Mutations in a minibinder designed against a gammaproteobacterial thioesterase domain-containing protein

The target was a thioesterase domain-containing protein from Gammaproteobacteria.

Target sequence: MNSEQKEKSPLFIWPVRVYYEDTDCGGVVYHTSYIRFMERARSEQVISLGFGQAAWSNMKIGFAVSALQIDYLQPAKLYDQLQVETQLLKIARASVVYEQVIRQAREAQCVYCQATIKVVCVGVHDFKPCAIPYDLRTALLSFNHREGENKRGR

Starting minibinder sequence: GPIAFPPGRFRVDFNLPDDPDATPEEVARKFVQVDSPSLSEEEKRQAALETAAELVRRLRERRRN

Here is the predicted structure of the unmutated complex.
């Protein structure tokens, strides 16, 4: 650990406000709401890379969660301003492994939950595993490999 | 209904079943694990069921295209 890479992979940050639909009658966030917030953030990262609705329609693929490990650390509440931090841990031919953390937007030490999530690329018609389209996979790899990291190898 | 997030930490592990027709109850029992020092056994079972229901529902929504 001390002799290895010291910087984290780049983060994608997506803001989320908690509303009534996310909470019980006492304003405490349901645990499954965090899963939904994380899914939105993964979608928003892909959209931010240039893959909006038209691109998605043309690719004829989707991503299905194949494995999820989530630690719920403390509850968020109604009207809290959260941020979902998304990090690409591994980008394989047909799958992606993410690390996602949900914390208070203005207080980094206030972490609500953290997860490791594996998604598999599937065809929308047959729902079978398939390769991540070249342009999308290239964009994900480029996000994960910052200019400084690439220059270090030159 | 859904379990609100209680005080204390807990962990949920999920793995997608090979059976596309598995029910949320079967998925919860076989493919979801809940580890917590603070949840009762009933709360653990309910959390597993809610996790399975959420992820199975999302899987089935994608298959309807």
């Amino acid at each position: 650990m001390n002799s290895e890479q010291k910087e984290k992979s780049p983060l994608f940050i997506w803001p989320v406000r908690v509303y009534y639909e996310d909470t019980d009658c006492g304003g405490v966030v349901y645990h499954t709401s965090y899963i939904r917030f994380m899914e939105r953030a993964r979608s928003e990262q892909v959209i931010s890379l240039g893959f909006g609705q038209a691109a998605w329609s043309n690719m004829k693929i989707g991503f299905a969660v194949s494995a999820l490990q989530i630690d719920y650390l403390q509850p968020a509440k109604l009207y809290d301003q959260l941020q979902v931090e998304t990090q690409l841990l591994k980008i394989a031919r047909a799958s992606v492994v993410y690390e996602q953390v949900i914390r208070q937007a203005r207080e980094a030490q206030c972490v609500y939950c953290q997860a490791t999530i594996k998604v598999v690329c599937v065809g929308v018609h047959d729902f079978k595993p398939c390769a991540i389209p070249y342009d999308l996979r290239t964009a994900l790899l480029s996000f994960n490999h910052r200019e400084g990291e690439n220059k270090r190898g030159r | 209904g859904p379990i609100a997030f209680p005080p204390g930490r807990f962990r949920v592990d999920f793995n997608l079943p090979d059976d596309p027709d598995a029910t949320p109850e079967e998925v919860a029992r076989k493919f979801v694990q809940v580890d917590s020092p603070s949840l009762s056994e009933e709360e653990k079972r309910q959390a597993a069921l809610e996790t399975a229901a959420e992820l199975v529902r999302r899987l089935r929504e994608r298959r309807r295209n």

All structures and effects on binding described here were computed, and only experiments could confirm them.

The first mutant carried F5I. In the starting design, the binder's loop residue F5 lay against target Y72, L73, Q74 and P75 and made a backbone hydrogen bond with V29. Predicted affinity was essentially unchanged, and the starting design was kept. I5 lost the V29 bond and the L73 contact but reached target H31 and Y34, suggesting that another hydrophobic side chain could serve here.

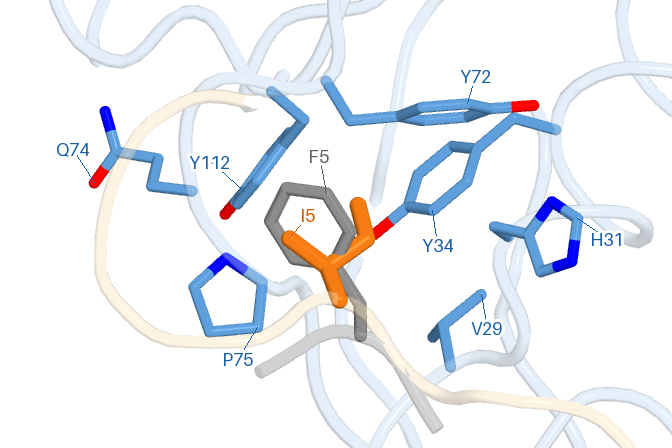
F5I near target V29, H31, Y34, Y72, Q74 and P75, with the old side chain in gray, the new one in orange and target residues in blue. Only one of the repeated predictions is pictured each time, with dashes for its possible hydrogen bonds; a bond that most other predictions lack is treated as absent in the text.

L59F changed a residue in the binder's second helix that rested on target F127. The modelled interaction stayed about as strong, and L59 was retained. The larger ring kept F127 and added target A64, but this gain may have been offset by the loss of contacts from binder D13 to target Q69 and from binder R62 to target F63.

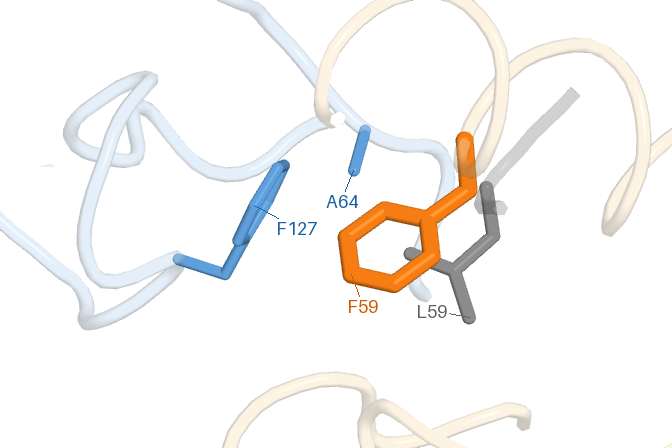
L59F beside target A64 and F127.

The next mutant combined F5H with R58Q. Binder F5 contacted target V29 and the stretch from Y72 to P75, while R58, in the second helix, formed a salt bridge with target E39. The predicted effect was neutral, so neither mutation was adopted. H5 contacted only target V28, and Q58 stayed against E39 without the salt bridge. The more polar histidine may have been a poor match for the surface that phenylalanine had covered.

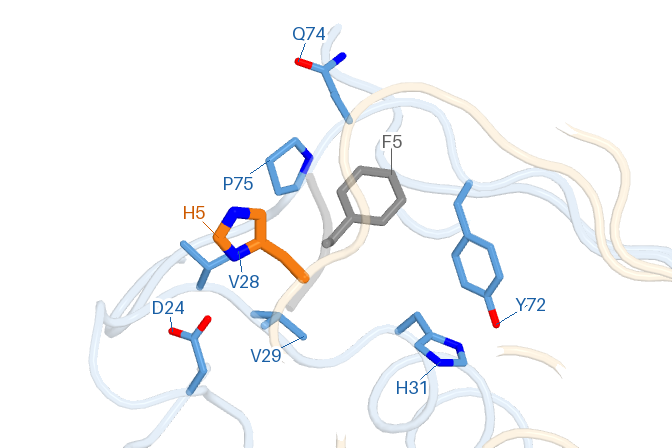
F5H among target D24, V28, V29, H31, Y72, Q74 and P75.

R58Q was then made alone, again replacing the binder arginine paired with target E39. By the model, this mutant was more likely to bind, and it became the best design so far. Q58 still touched E39, while the binder's first strand changed register, sliding along the target's strand. Binder G8 replaced F10 as the backbone partner of target Y72, F10 paired with I70 instead, and binder A4 and P6 engaged target H31. The contacts did not explain how a helix mutation caused this shift. The comparison with the preceding mutant suggested that F5H had cancelled the benefit.

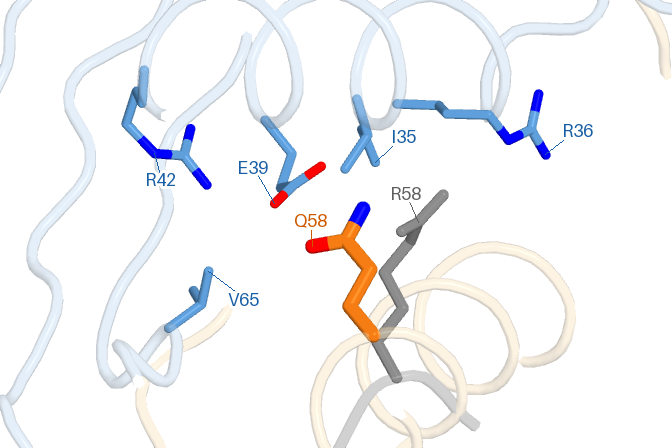
R58Q with target I35, R36, E39, R42 and V65.

E54R reversed the charge of a binder helix residue that contacted target T32 and I35 and formed a salt bridge with R36. Predicted affinity fell, and the R58Q design remained the best so far. R54 sat close to R36, so repulsion probably replaced attraction. The binder's strand also slipped back toward its starting register, and A4 and P6 lost their hold on target H31.

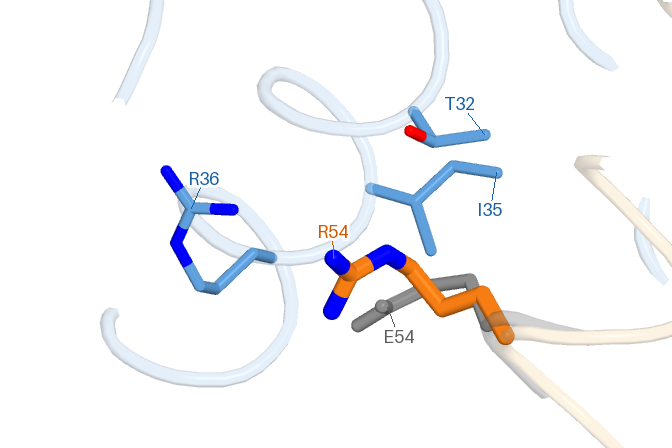
E54R next to target T32, I35 and R36.

P2L and A4Q were introduced together near the binder's N-terminus. P2 had no persistent contact with the target, whereas A4 sat against target D24, V28 and Y30 and made a backbone hydrogen bond with H31. The pair was computed to be unfavorable and was dropped. L2 reached Y30, but Q4 kept only D24. Glutamine may have been too long for the space alanine occupied, although the two mutations were not separated.

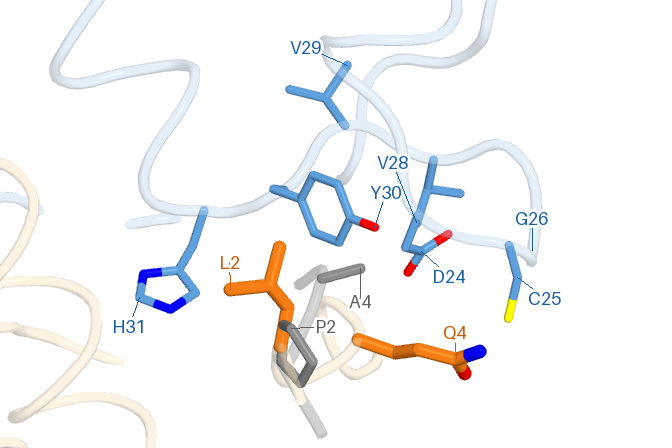
A4Q and P2L near target D24, V28, V29, Y30 and H31.

R9Q removed the charge from a binder strand residue that lay against target Q69 and formed a salt bridge with D71. The modelled interaction became weaker, so R9 stayed. Q9 contacted target L73 instead, and the strand returned toward its starting register, with binder R11 taking over the salt bridge. The pairing of R9 with D71 therefore seemed to help hold the newer alignment.

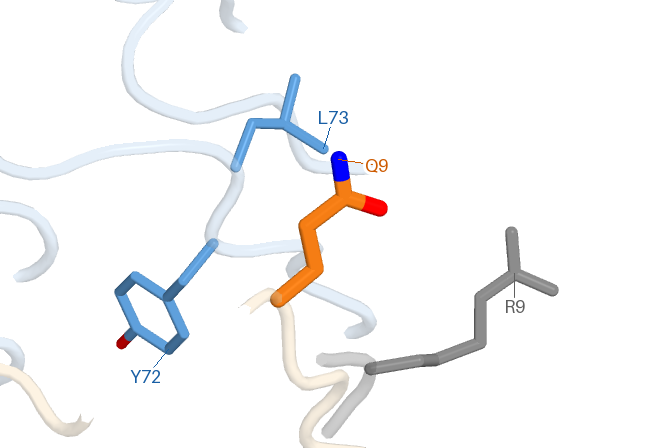
R9Q near target Y72 and L73, with the old binder laid onto the new pose.

Another mutant paired A4W with E50Q. Binder A4 contacted target D24, V28, Y30 and H31, and E50, in the second helix, was hydrogen bonded to H31. The predicted effect was negative, and both were discarded. W4 touched only D24, Q50 stayed beside H31 without the hydrogen bond, and the strand register slipped. As with A4Q, a larger residue at position 4 made fewer contacts, but the amide at position 50 could also have been responsible.

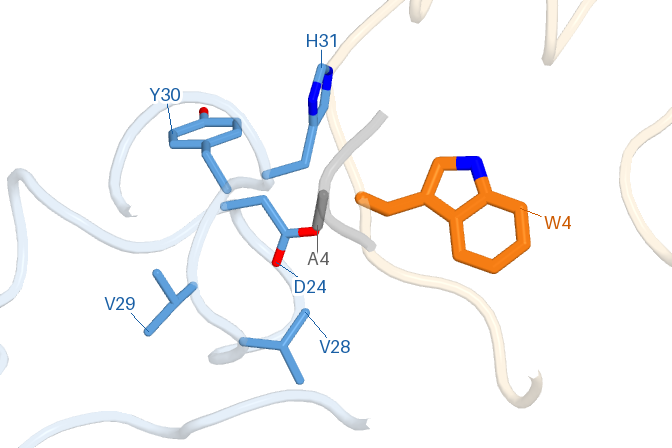
A4W with target D24, V28, V29, Y30 and H31.

F10W was tested with E50G. The binder's strand residue F10 lay against target I70 and Y72 and made a backbone hydrogen bond with I70, while E50 bonded to target H31. This mutant was less likely to bind, by the model, and was not kept. W10 contacted H31 and Y72, and its backbone paired with Y72. G50 only grazed target H31 and T32, although binder I3 formed new bonds to H31. The bulkier ring, the missing carboxylate or the low helix propensity of glycine could each have contributed.

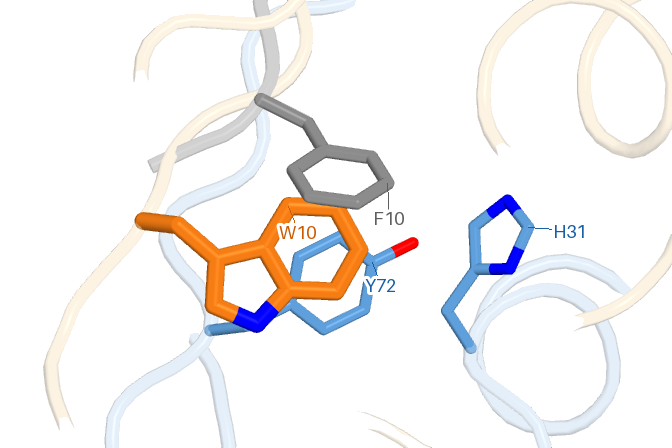
F10W beside target H31 and Y72, with the old binder laid onto the new pose.

P2V and E50Y replaced a binder loop proline with no stable partner and the glutamate bonded to target H31. The combination lowered predicted affinity and was set aside. V2 made only faint contact with target Y30 and H31, as did Y50 with H31 and T32. Binder T51 gained a hydrogen bond to H31, but A4 lost its own. Tyrosine appeared to be a poor substitute for the acid, though its effect was not isolated.

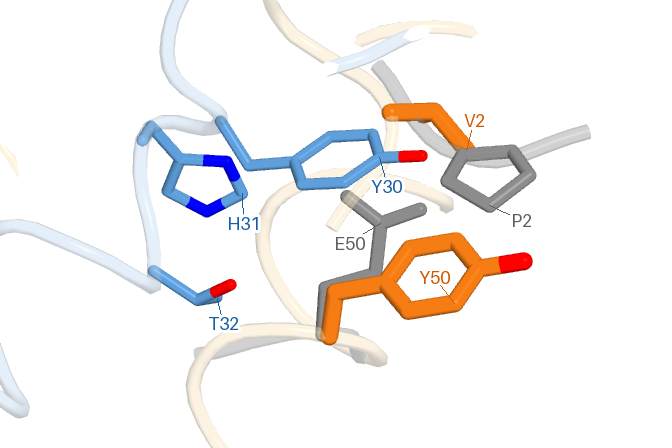
E50Y and P2V around target Y30, H31 and T32.

P7Q altered a binder loop residue that only brushed target Y72. Predicted affinity hardly moved, and the mutation was not carried forward. Q7 remained at the margin of target Y72 and L73, which probably explained the tolerance. New contacts from binder I3 to target H31 and from binder P6 to Y72 brought no clear benefit.

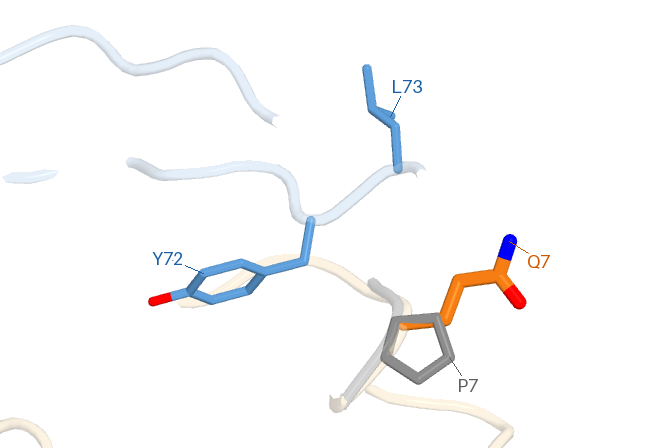
P7Q near target Y72 and L73.

R11F and L55F placed aromatic rings in the binder's strand and second helix. R11 had made only slight contact with target L68 and Q69, and L55 had rested on target V65. The modelled interaction weakened, and neither was retained. F11 lay against Q69 and F55 reached I35, V65 and L68, while binder R62 lost contact with target F127. The added contacts did not account for the result; crowding at position 55 or an exposed ring at position 11 were possible causes.

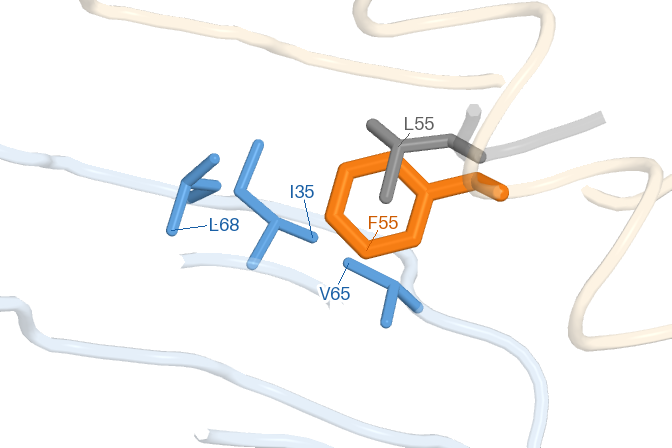
L55F among target I35, V65 and L68.

P6R replaced the binder loop proline that sat against target H31. It was computed to be unfavorable, so P6 was kept. R6 left H31 and made only marginal contact with target Y72. The compact proline ring probably both fitted against the histidine and stiffened the loop, which a long, flexible arginine could not do.

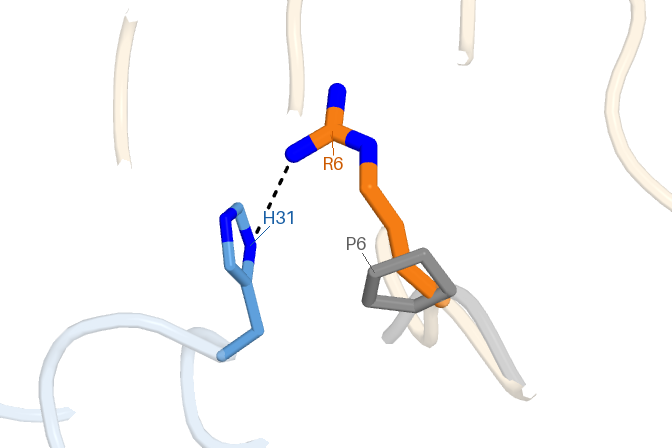
P6R beside target H31.

R57Q neutralized a binder helix residue at the fringe of target R36. The predicted effect was negligible, and the best design so far was unchanged. Q57 had no lasting contact with the target. The two arginines had probably interacted too weakly for removal of one charge to matter.

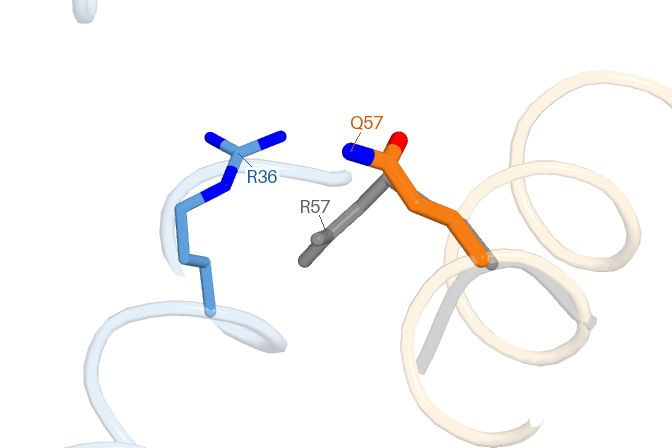
R57Q near target R36.

P7D and D18L changed two binder loops at once. P7 had lightly touched target Y72, and D18 had no regular partner on the target. Predicted affinity rose, and this mutant, which also carried R58Q, became the best design so far. D7 stayed peripheral to target Y72 and L73, whereas L18 settled against A64 and S66. Binder I3 gained a backbone hydrogen bond with target H31, and P6 reached Y72. The new hydrophobic contact at position 18 was a plausible explanation, but neither mutation was tested alone.

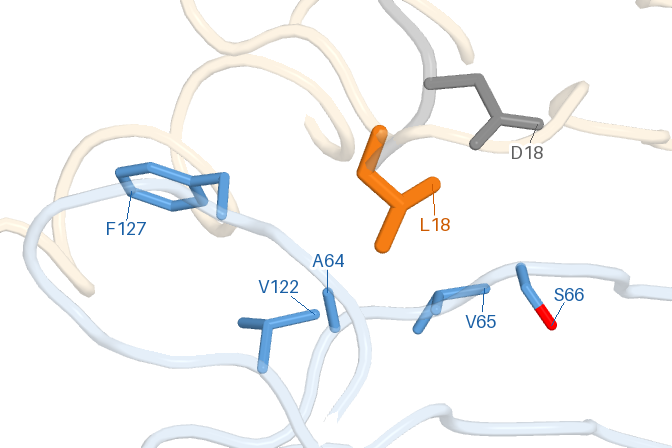
D18L with target A64, V65, S66, V122 and F127.

R9E and V12I both fell in the binder's first strand. R9 contacted target Q69 and formed the salt bridge with D71, and V12 lay against target L68 and bonded to its backbone. By the model, the mutant was much less likely to bind, and it was discarded. The binder shifted on the target, leaving E9 without a consistent contact and I12 against target A67. Repulsion between E9 and D71 would fit the earlier result with R9Q, although V12I may have contributed.

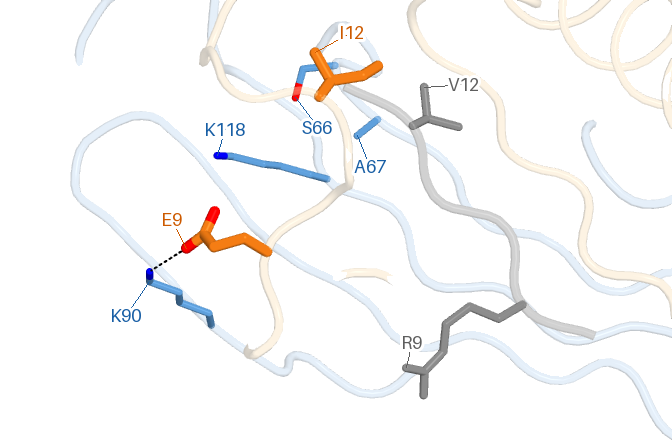
V12I and R9E with target S66, A67, K90 and K118, the old binder laid onto the new pose.

F14I was combined with E50D. The binder's strand residue F14 contacted target V65 and S66 and made a backbone hydrogen bond with S66, while E50 bonded to target H31. The modelled interaction was about as strong as before, and the pair was not adopted. I14 paired with target L68 as the strand moved toward its starting register, and D50 bonded to target Y30. These replacements apparently made up for the lost contacts, so a change of register was not always costly.

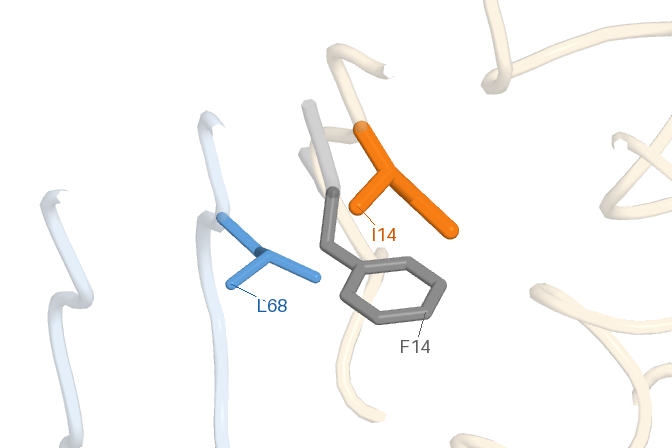
F14I beside target L68, with the old binder laid onto the new pose.

G8S and L55V were made together. In the binder's strand, G8 had a backbone hydrogen bond with target Y72, and in the helix, L55 contacted target V65. The predicted effect was negative, so both original residues stayed. S8 preserved the bond, but V55 no longer reached the target, and binder I3 and P6 lost interactions with target H31. Valine may have been too short, or serine may have disturbed the preceding loop.

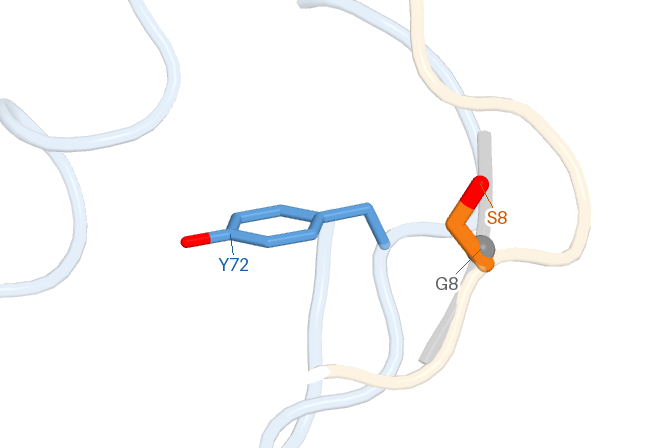
G8S next to target Y72.

F14L replaced the binder phenylalanine that lay against target V65 and S66 and paired with the S66 backbone. Predicted affinity fell sharply, and F14 was retained. The binder took up a different pose, in which L14 only skimmed target K118. Because isoleucine had been tolerated alongside E50D, loss of the aromatic ring seemed an incomplete explanation. Leucine's shape or lower preference for strands may have mattered.

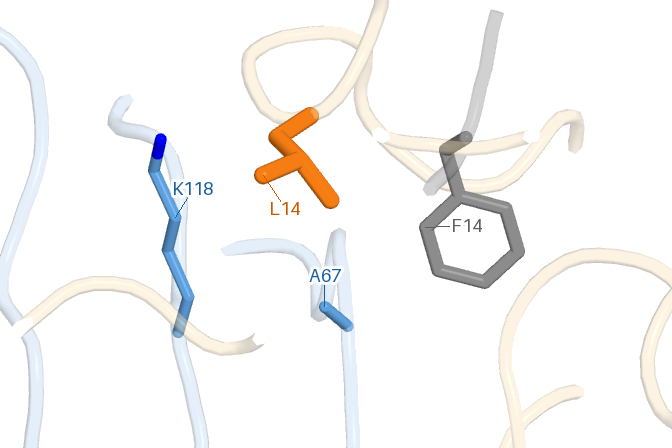
F14L near target A67 and K118, with the old binder laid onto the new pose.

The best design overall carried P7D, D18L and R58Q. It was more likely to bind than the starting design, by the model, and its interface was predicted with confidence.

Final minibinder sequence: GPIAFPDGRFRVDFNLPLDPDATPEEVARKFVQVDSPSLSEEEKRQAALETAAELVRQLRERRRN

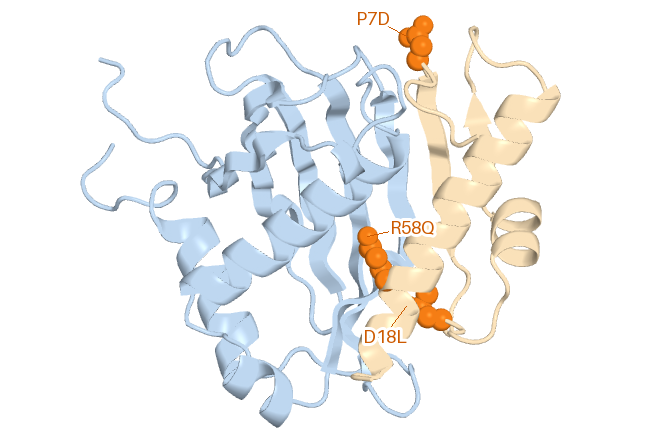
The final complex, with the target in pale blue, the binder in pale orange and side chains that differ from the start as orange spheres.

Overall, the predictions favored a binder strand paired with the target's strand, with binder G8, F10, V12 and F14 bonded to the backbone of target Y72, I70, L68 and S66. They favored hydrophobic side chains at positions 10, 12 and 14, and arginine at position 9 facing target D71. In the binder's N-terminal loop, they favored a small residue at position 4, a hydrophobic one at 5 near target Y72 to P75, and proline at 6 against target H31. In the second helix, they favored acids at position 50, near target Y30 and H31, and at 54, opposite target R36, together with leucine at 55 on target V65 and glutamine over arginine at 58 beside target E39. Leucine or phenylalanine suited position 59 against target F127, and leucine at 18, near target A64 and S66, was favored in combination with P7D.

The clearest changes to avoid, according to the predictions, were leucine at position 14, loss of the positive charge at 9, and arginine at 6 or 54. Larger residues at 4, non-acidic residues at 50, and phenylalanine or valine at 55 also accompanied weaker modelled binding, though only in double mutants.